Researcher: A loop glutamate, flanked by an isoleucine and an asparagine, sits at the heart of this site on ferrous iron transport protein A from an Acholeplasmataceae bacterium.

The target is: MRRIVLPKDKKVEDCFYIENDKVITLNNLKKNQIAKVLKIDIPSSTLRRRLLDMGLTKNTEVMVVNVAPFGSPITIKLRDYQLSVRKKDLENVIVEVIS

The starting antibody Fv is: VH: QVQLVQSGAEVKKPGASVKVSCKASGYTSTKYSSSWVRQAPGQGLEWMGVIQRDGNILYAQKLQGRVTMTTDTSTSTAYMELRSLRSDDTAVYYCARNNGKRALVWGQGTTVTVSS VL: DIQMTQSPSSLSASVGDRVTITCRASEDVYKYFSWYQQKPGKAPKLLIYAAKNLATGVPSRFSGSGSGTDFTLTISSLQPEDFATYYCQQLLKRRTFGQGTKLEIK

The two are predicted to dock like this:
Amino acid sequence: MRRIVLPKDKKVEDCFYIENDKVITLNNLKKNQIAKVLKIDIPSSTLRRRLLDMGLTKNTEVMVVNVAPFGSPITIKLRDYQLSVRKKDLENVIVEVIS
Amino acid sequence: QVQLVQSGAEVKKPGASVKVSCKASGYTSTKYSSSWVRQAPGQGLEWMGVIQRDGNILYAQKLQGRVTMTTDTSTSTAYMELRSLRSDDTAVYYCARNNGKRALVWGQGTTVTVSS
Amino acid sequence: DIQMTQSPSSLSASVGDRVTITCRASEDVYKYFSWYQQKPGKAPKLLIYAAKNLATGVPSRFSGSGSGTDFTLTISSLQPEDFATYYCQQLLKRRTFGQGTKLEIK
């Protein structure tokens, strides 16, 4: 898939910038929310490289499509594919919620 | 109009815990984020943490492990508990809440004094 | 953590002056940035959010500019009620405040 299409009329209200409810870590993105990657702030070079190689790069749109029964792993959709990743591995991927 | 009313001043000994409350009055709001900020005497503002509207919680790095922030929606009250108090935790503690109208509402502040 | 450095630490100015306060972030915080005003013995007051948007009830003589790492608060014509301490804050991740700028009457 080339780009995730935002639903009509589903925009984040301007007031959510005040305590910045728009920017979260990817491990906290809820099922069916769409976000854009702002920054990958991961100290481990091995994990950071793995996530980058999987296509989780700056400005990539992602959506959580499934959450396993115990909350991890989660399935994320990006570009034209899906990935199953541990929730813990996403706690330093900073995203802006766009839907 | 929303007002935030905080619990009263507290005097504590080192090693104790304090739990400050922050009750919203005059308005039962939708889910908006709540944050806590403190200010030691003569010092600048120090951010402590936030509960974001979706329930995500973020704490200041230096307080991680010593602070717990909660809310009770049935009473429209936010709580901040700081454990293992030290003398440098002496400060005025403020709660703040997005009012949904492009403003923050602040509590009046709660003075916590930690001395032996 | 992201360091926020304000300049100047204090300044003196007269009513009617144009005042500029700057804040630099140690890394890109995009537009996730706010300015606050605080008077002695009172809670802070939000002035500017998302770098350049005025909060409700804030006079139009206040303006914010910048993005990324360099941010500016401007008061176009200083009023007696504007003498206070001003703080910047980044909100990209764990929030951090600048150290403050005390604006005093000359």

Modeller: That is target Glu19, numbering sequentially along each chain, as for the antibody. Every structure and binding verdict here comes from computation, not experiment.

Researcher: Heavy-chain Ser35 hydrogen-bonds to Glu19. Light-chain Tyr32 lies against target Tyr17, Asn20, Val23 and Leu38 and hydrogen-bonds to Glu96. Do heavy-chain S35R and light-chain Y32R together damage the interface?

Modeller: Yes, predicted binding suffers badly, and no reliable pose emerges. Arginine may crowd the serine's space or replace the ring's packing poorly, but either mutation could be responsible.

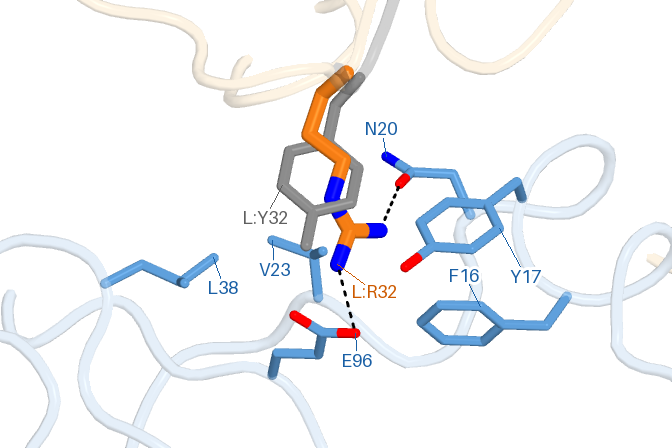
Light-chain Y32R near target Tyr17, Asn20, Val23 and Glu96, with the old side chain gray, the new one orange and target residues blue. These views use one predicted model apiece and draw its polar contacts as dashes; the text goes by what most predictions agree on, which may be fewer bonds.

Researcher: Heavy-chain Asn56 rests on target Asn28. Briefly, N56E and binding?

Modeller: It is predicted to impair it severely, leaving no trustworthy pose. The extra length or negative charge may be unwelcome, although target Lys30 is nearby.

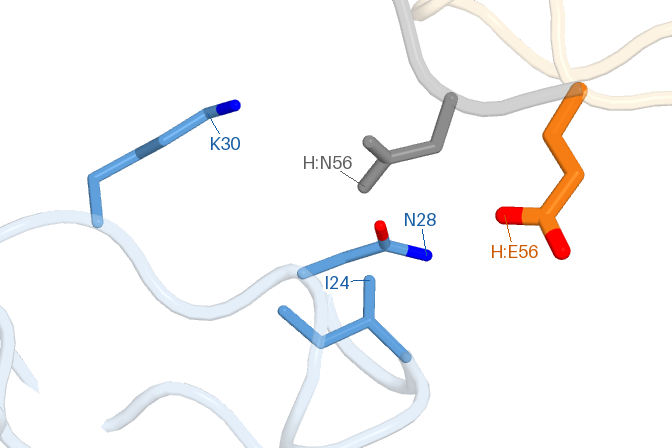
Heavy-chain N56E with target Ile24, Asn28 and Lys30.

Researcher: Take heavy-chain N56D at that same Asn28 contact, plus light-chain R95K, where arginine hydrogen-bonds to Glu19's backbone. Does the pair hurt or help?

Modeller: It hurts greatly in the prediction, and the pose is uncertain. Aspartate is asparagine's size, so two acids faring badly hints at charge, though the lysine could also contribute.

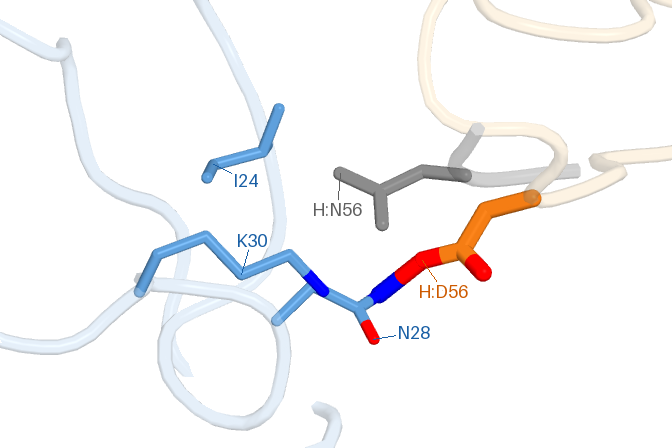
Heavy-chain N56D with target Ile24, Asn28 and Lys30.

Researcher: What is the effect of heavy-chain N56S, also facing Asn28?

Modeller: Neutral, as modelled, so the baseline stays. Serine only grazes Asn28, while light-chain Tyr30 gains packing on target Lys58. The Asn28 contact seems dispensable here, provided the side chain stays small and uncharged.

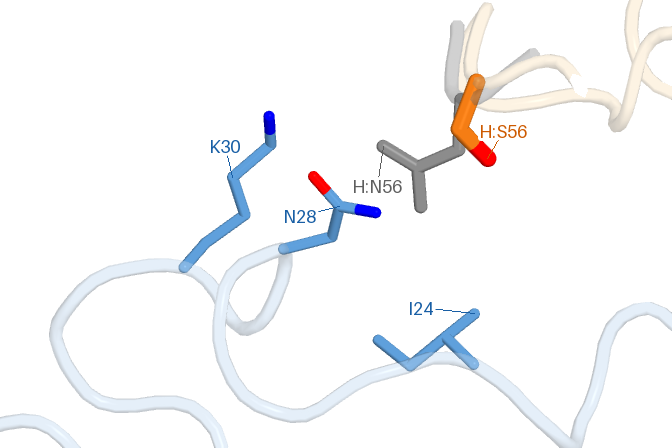
Heavy-chain N56S with target Ile24, Asn28 and Lys30.

Researcher: Heavy-chain Arg102 just brushes target Asp14, Cys15 and Ile18. Is R102F predicted to improve on the baseline?

Modeller: No, it is a large step backward, with no dependable pose. Such faint contacts don't explain that, though positive charge may matter near this acidic stretch.

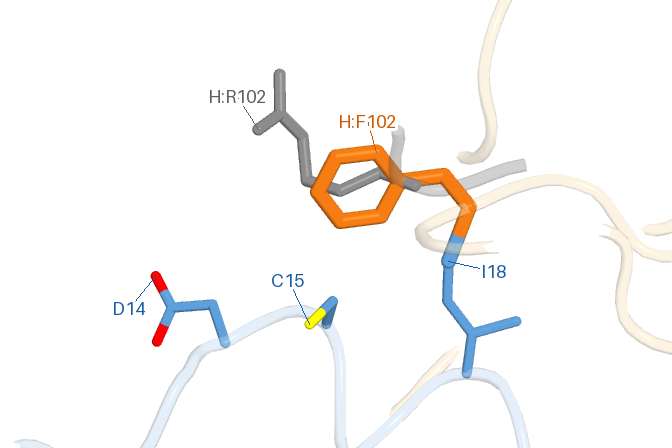
Heavy-chain R102F with target Asp14, Cys15 and Ile18.

Researcher: Light-chain Lys31 packs against and hydrogen-bonds to target Tyr17. Light-chain Leu91 touches Glu19 and Asn20, bonding to the latter through its backbone. Is the K31M, L91Y mutant the better binder?

Modeller: No, it is predicted far worse and finds no convincing pose. Methionine cannot donate lysine's hydrogen bond, and tyrosine may be too bulky against the loop, but their effects can't be separated.

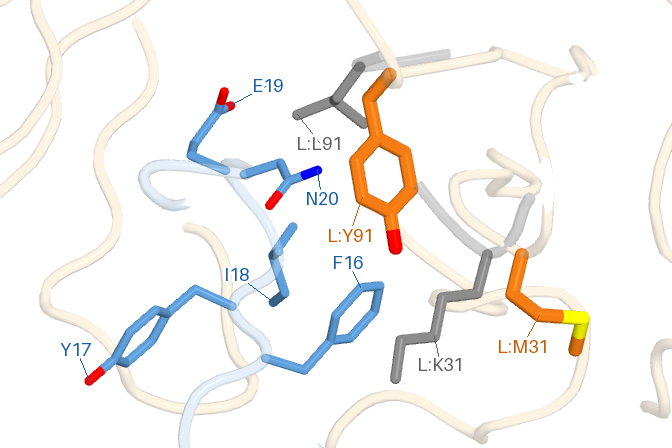
Light-chain L91Y and K31M with target Tyr17, Ile18, Glu19 and Asn20.

Researcher: Light-chain Leu92 and Lys93 both lean on target Ile94, and the lysine forms a salt bridge with Asp41. Do L92N and K93Y damage the interface?

Modeller: No, they likely benefit binding, and this mutant becomes the baseline. The new asparagine hydrogen-bonds to target Asn20, while the tyrosine covers Val23 and Ile94 and hydrogen-bonds to Lys39. A ring with a polar tip plausibly suits that hydrophobic patch and its charged edge. The pose also shifts: heavy-chain Ser33 takes over from Ser35 in bonding to Glu19, and heavy-chain Arg53 gains a salt bridge with Asp21. Neither mutation can claim the gain alone.

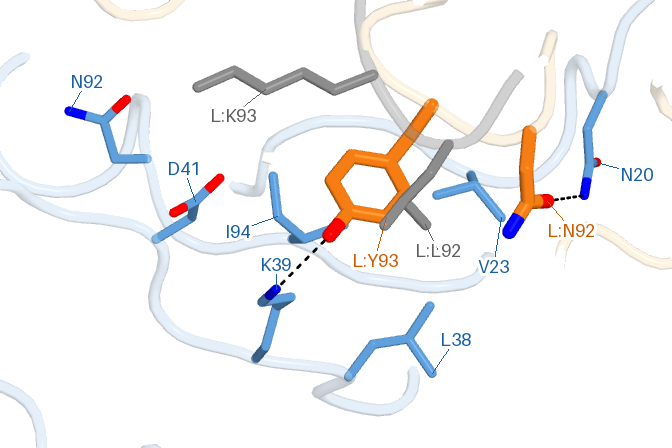
Light-chain K93Y and L92N with target Asn20, Val23, Lys39, Asp41 and Ile94.

Researcher: Besides that Ser33 bond to Glu19, light-chain Arg94 now pairs with target Asp41 and hydrogen-bonds to target Asn92 and the backbone of Glu91. Heavy-chain S33T with light-chain R94Y, and binding?

Modeller: They impair it, by prediction. Threonine merely packs on Glu19, and tyrosine on Ile94. The pose moves, breaking hydrogen bonds to target Lys30, Lys39 and Asp41. Packing probably repays all those polar contacts poorly.

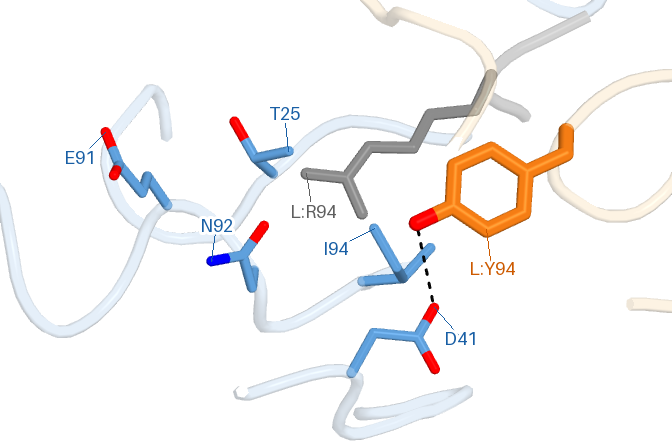
Light-chain R94Y with target Asp41, Glu91, Asn92 and Ile94.

Researcher: Heavy-chain Gln52 skims target Asn20, Asp21, Val23 and Ile24, while light-chain Asn53 has no steady partner. Does heavy-chain Q52R with light-chain N53K hurt or help?

Modeller: It is expected to hurt. Yet the arginine hydrogen-bonds to Val23's backbone and the lysine forms a salt bridge with target Asp14. These contacts don't explain the decline, though stripping water from new charges can cost more than pairing returns.

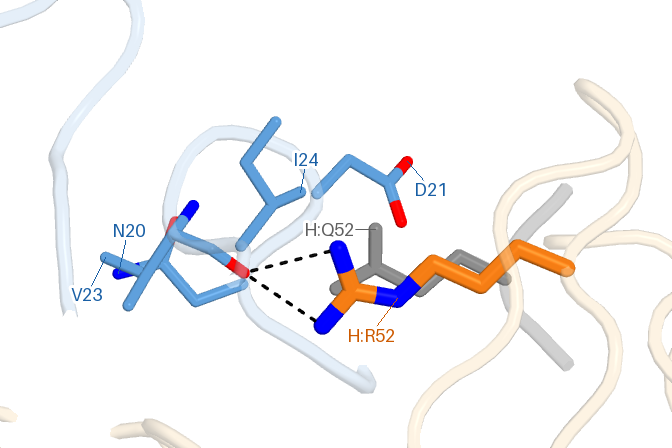
Heavy-chain Q52R with target Asn20, Asp21, Val23 and Ile24.

Researcher: Light-chain Tyr49 sits on target Ile18, and light-chain Asn92 bonds to Asn20. What is the effect of Y49T with N92L?

Modeller: Negative, computationally. Threonine keeps the Ile18 contact and bonds to the backbone of target Tyr17, but leucine hardly reaches its neighbours. The pose shifts, and the heavy chain gains contacts with Glu19 and Val23 while losing others with Ile24, Asn28 and Asp41. This fits a preference for a polar partner for Asn20, although removing the ring may matter too.

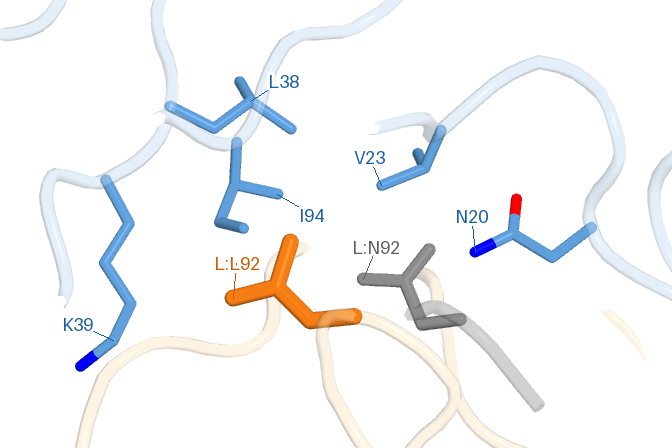
Light-chain N92L with target Asn20, Val23, Leu38 and Ile94.

Researcher: Heavy-chain Leu58 packs against target Ile24. Light-chain Leu91 touches Ile18 and Glu19 and bonds backbone to backbone with Asn20. Is heavy-chain L58I with light-chain L91Q predicted to improve on the baseline?

Modeller: Yes, an improvement, and both carry forward. Isoleucine stays on Ile24, glutamine keeps the Ile18 packing and backbone bond, and heavy-chain Gln64 gains a hydrogen bond to target Asn92. Glutamine may suit the polar loop without tyrosine's bulk, or isoleucine may fit more snugly. The contacts change too little to say.

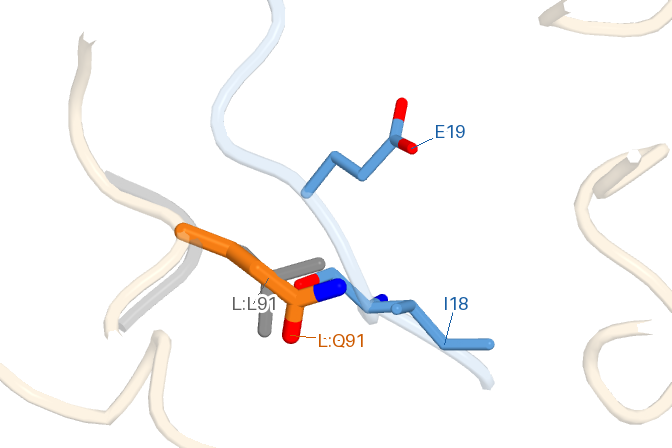
Light-chain L91Q with target Ile18 and Glu19.

Researcher: Light-chain Lys52 makes no lasting target contact. Is the K52S mutant the better binder?

Modeller: No, it is predicted comparable, and the baseline stands. Serine makes no lasting contact either, so this position probably contributes little.

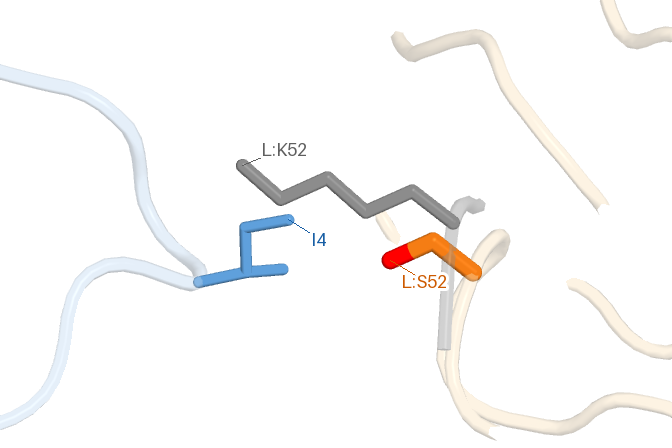
Light-chain K52S with target Ile4.

Researcher: Heavy-chain Arg53 and light-chain Glu27 form salt bridges with target Asp21 and Lys39, respectively. Do R53K and E27Q damage the interface?

Modeller: Yes, binding likely suffers. Lysine keeps the Asp21 bridge, but glutamine offers Lys39 only a hydrogen bond, and new packing of heavy-chain Gln61 on target Pro43 doesn't compensate. The lost charge pair may be the cause, or lysine may grip aspartate less well than arginine's forked tip does.

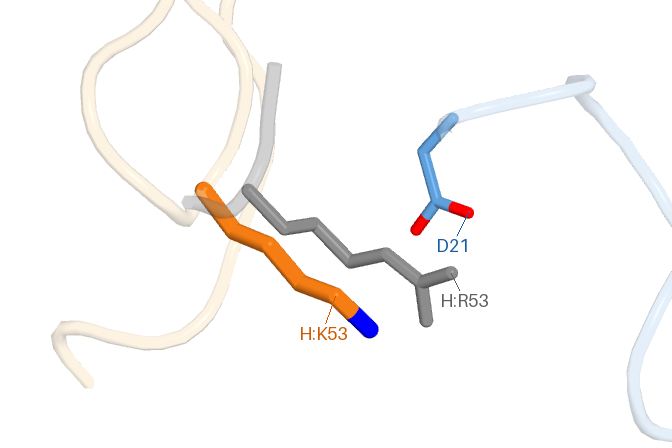
Heavy-chain R53K with target Asp21.

Researcher: Heavy-chain Gly100 has no steady contact, and Lys101 only grazes target Phe16. Briefly, G100D with K101A, and binding?

Modeller: No appreciable effect is predicted, so neither is kept. Neither new residue holds on to the target, though heavy-chain Arg102 now packs on Phe16. Both positions seem peripheral.

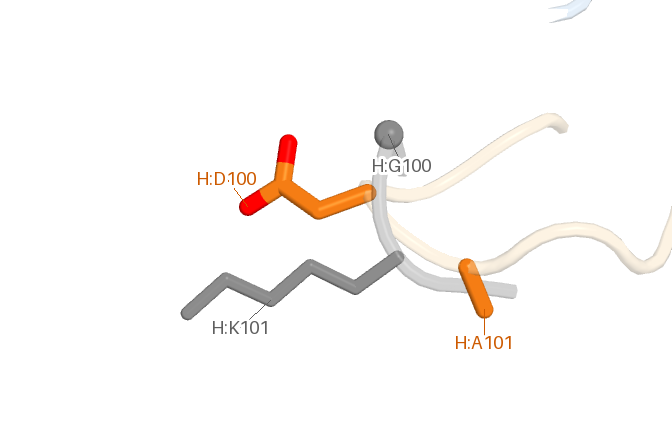
Heavy-chain K101A and G100D, with the old binder laid onto the new pose and no target residue close enough to draw.

Researcher: Light-chain Arg95 now packs on Glu19 and forms a salt bridge with it. Does R95Y hurt or help?

Modeller: It helps in the prediction and is kept. Tyrosine packs on Glu19 and hydrogen-bonds to it, while heavy-chain Gln52 settles against Asp21. A rigid ring may position its hydrogen-bond donor better than a flexible arginine, so this glutamate apparently needs no salt bridge from here.

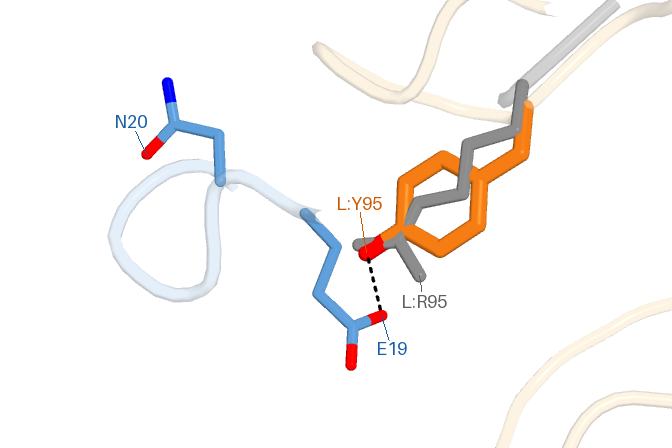
Light-chain R95Y with target Glu19 and Asn20.

Researcher: Which design comes out best overall?

Modeller: That one, with heavy-chain L58I and light-chain L91Q, L92N, K93Y and R95Y. It is predicted to bind far better than the start, with a confidently modelled interface.

Its sequence is: VH: QVQLVQSGAEVKKPGASVKVSCKASGYTSTKYSSSWVRQAPGQGLEWMGVIQRDGNIIYAQKLQGRVTMTTDTSTSTAYMELRSLRSDDTAVYYCARNNGKRALVWGQGTTVTVSS VL: DIQMTQSPSSLSASVGDRVTITCRASEDVYKYFSWYQQKPGKAPKLLIYAAKNLATGVPSRFSGSGSGTDFTLTISSLQPEDFATYYCQQQNYRYTFGQGTKLEIK

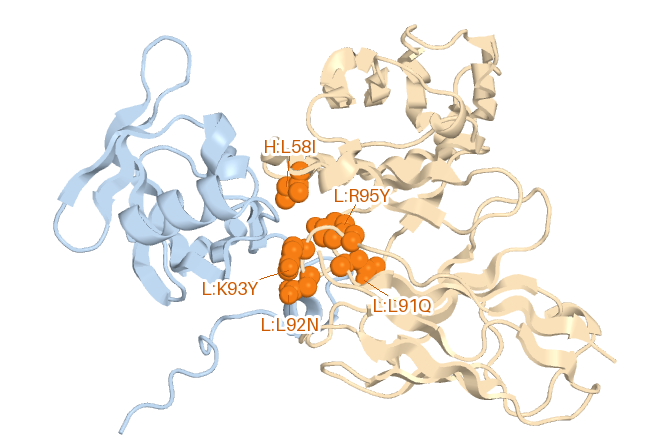
The whole final complex, with the target pale blue, the binder pale orange and side chains that differ from the start as orange spheres.

Researcher: What does this target want from a binder?

Modeller: The predictions favor neutral hydrogen-bonding partners for its central loop: heavy-chain Ser33 and light-chain Tyr95 for Glu19, and light-chain Asn92 and the backbone of Gln91 for Asn20. They favor covering its hydrophobic residues, with light-chain Tyr93 on Val23 and Ile94, light-chain Tyr49 on Ile18 and heavy-chain Ile58 on Ile24. Around these sit opposite charges: heavy-chain Arg53 for Asp21, light-chain Arg94 for Asp41 and light-chain Glu27 for Lys39.

They disfavor an acid at heavy-chain 56 and phenylalanine at heavy-chain 102, at least in the starting design. With less certainty, because the mutations come in pairs, they also argue against bulk at heavy-chain 35 or light-chain 91, removing the light-chain Tyr32 ring, and adding positive charges simply because the site is acidic.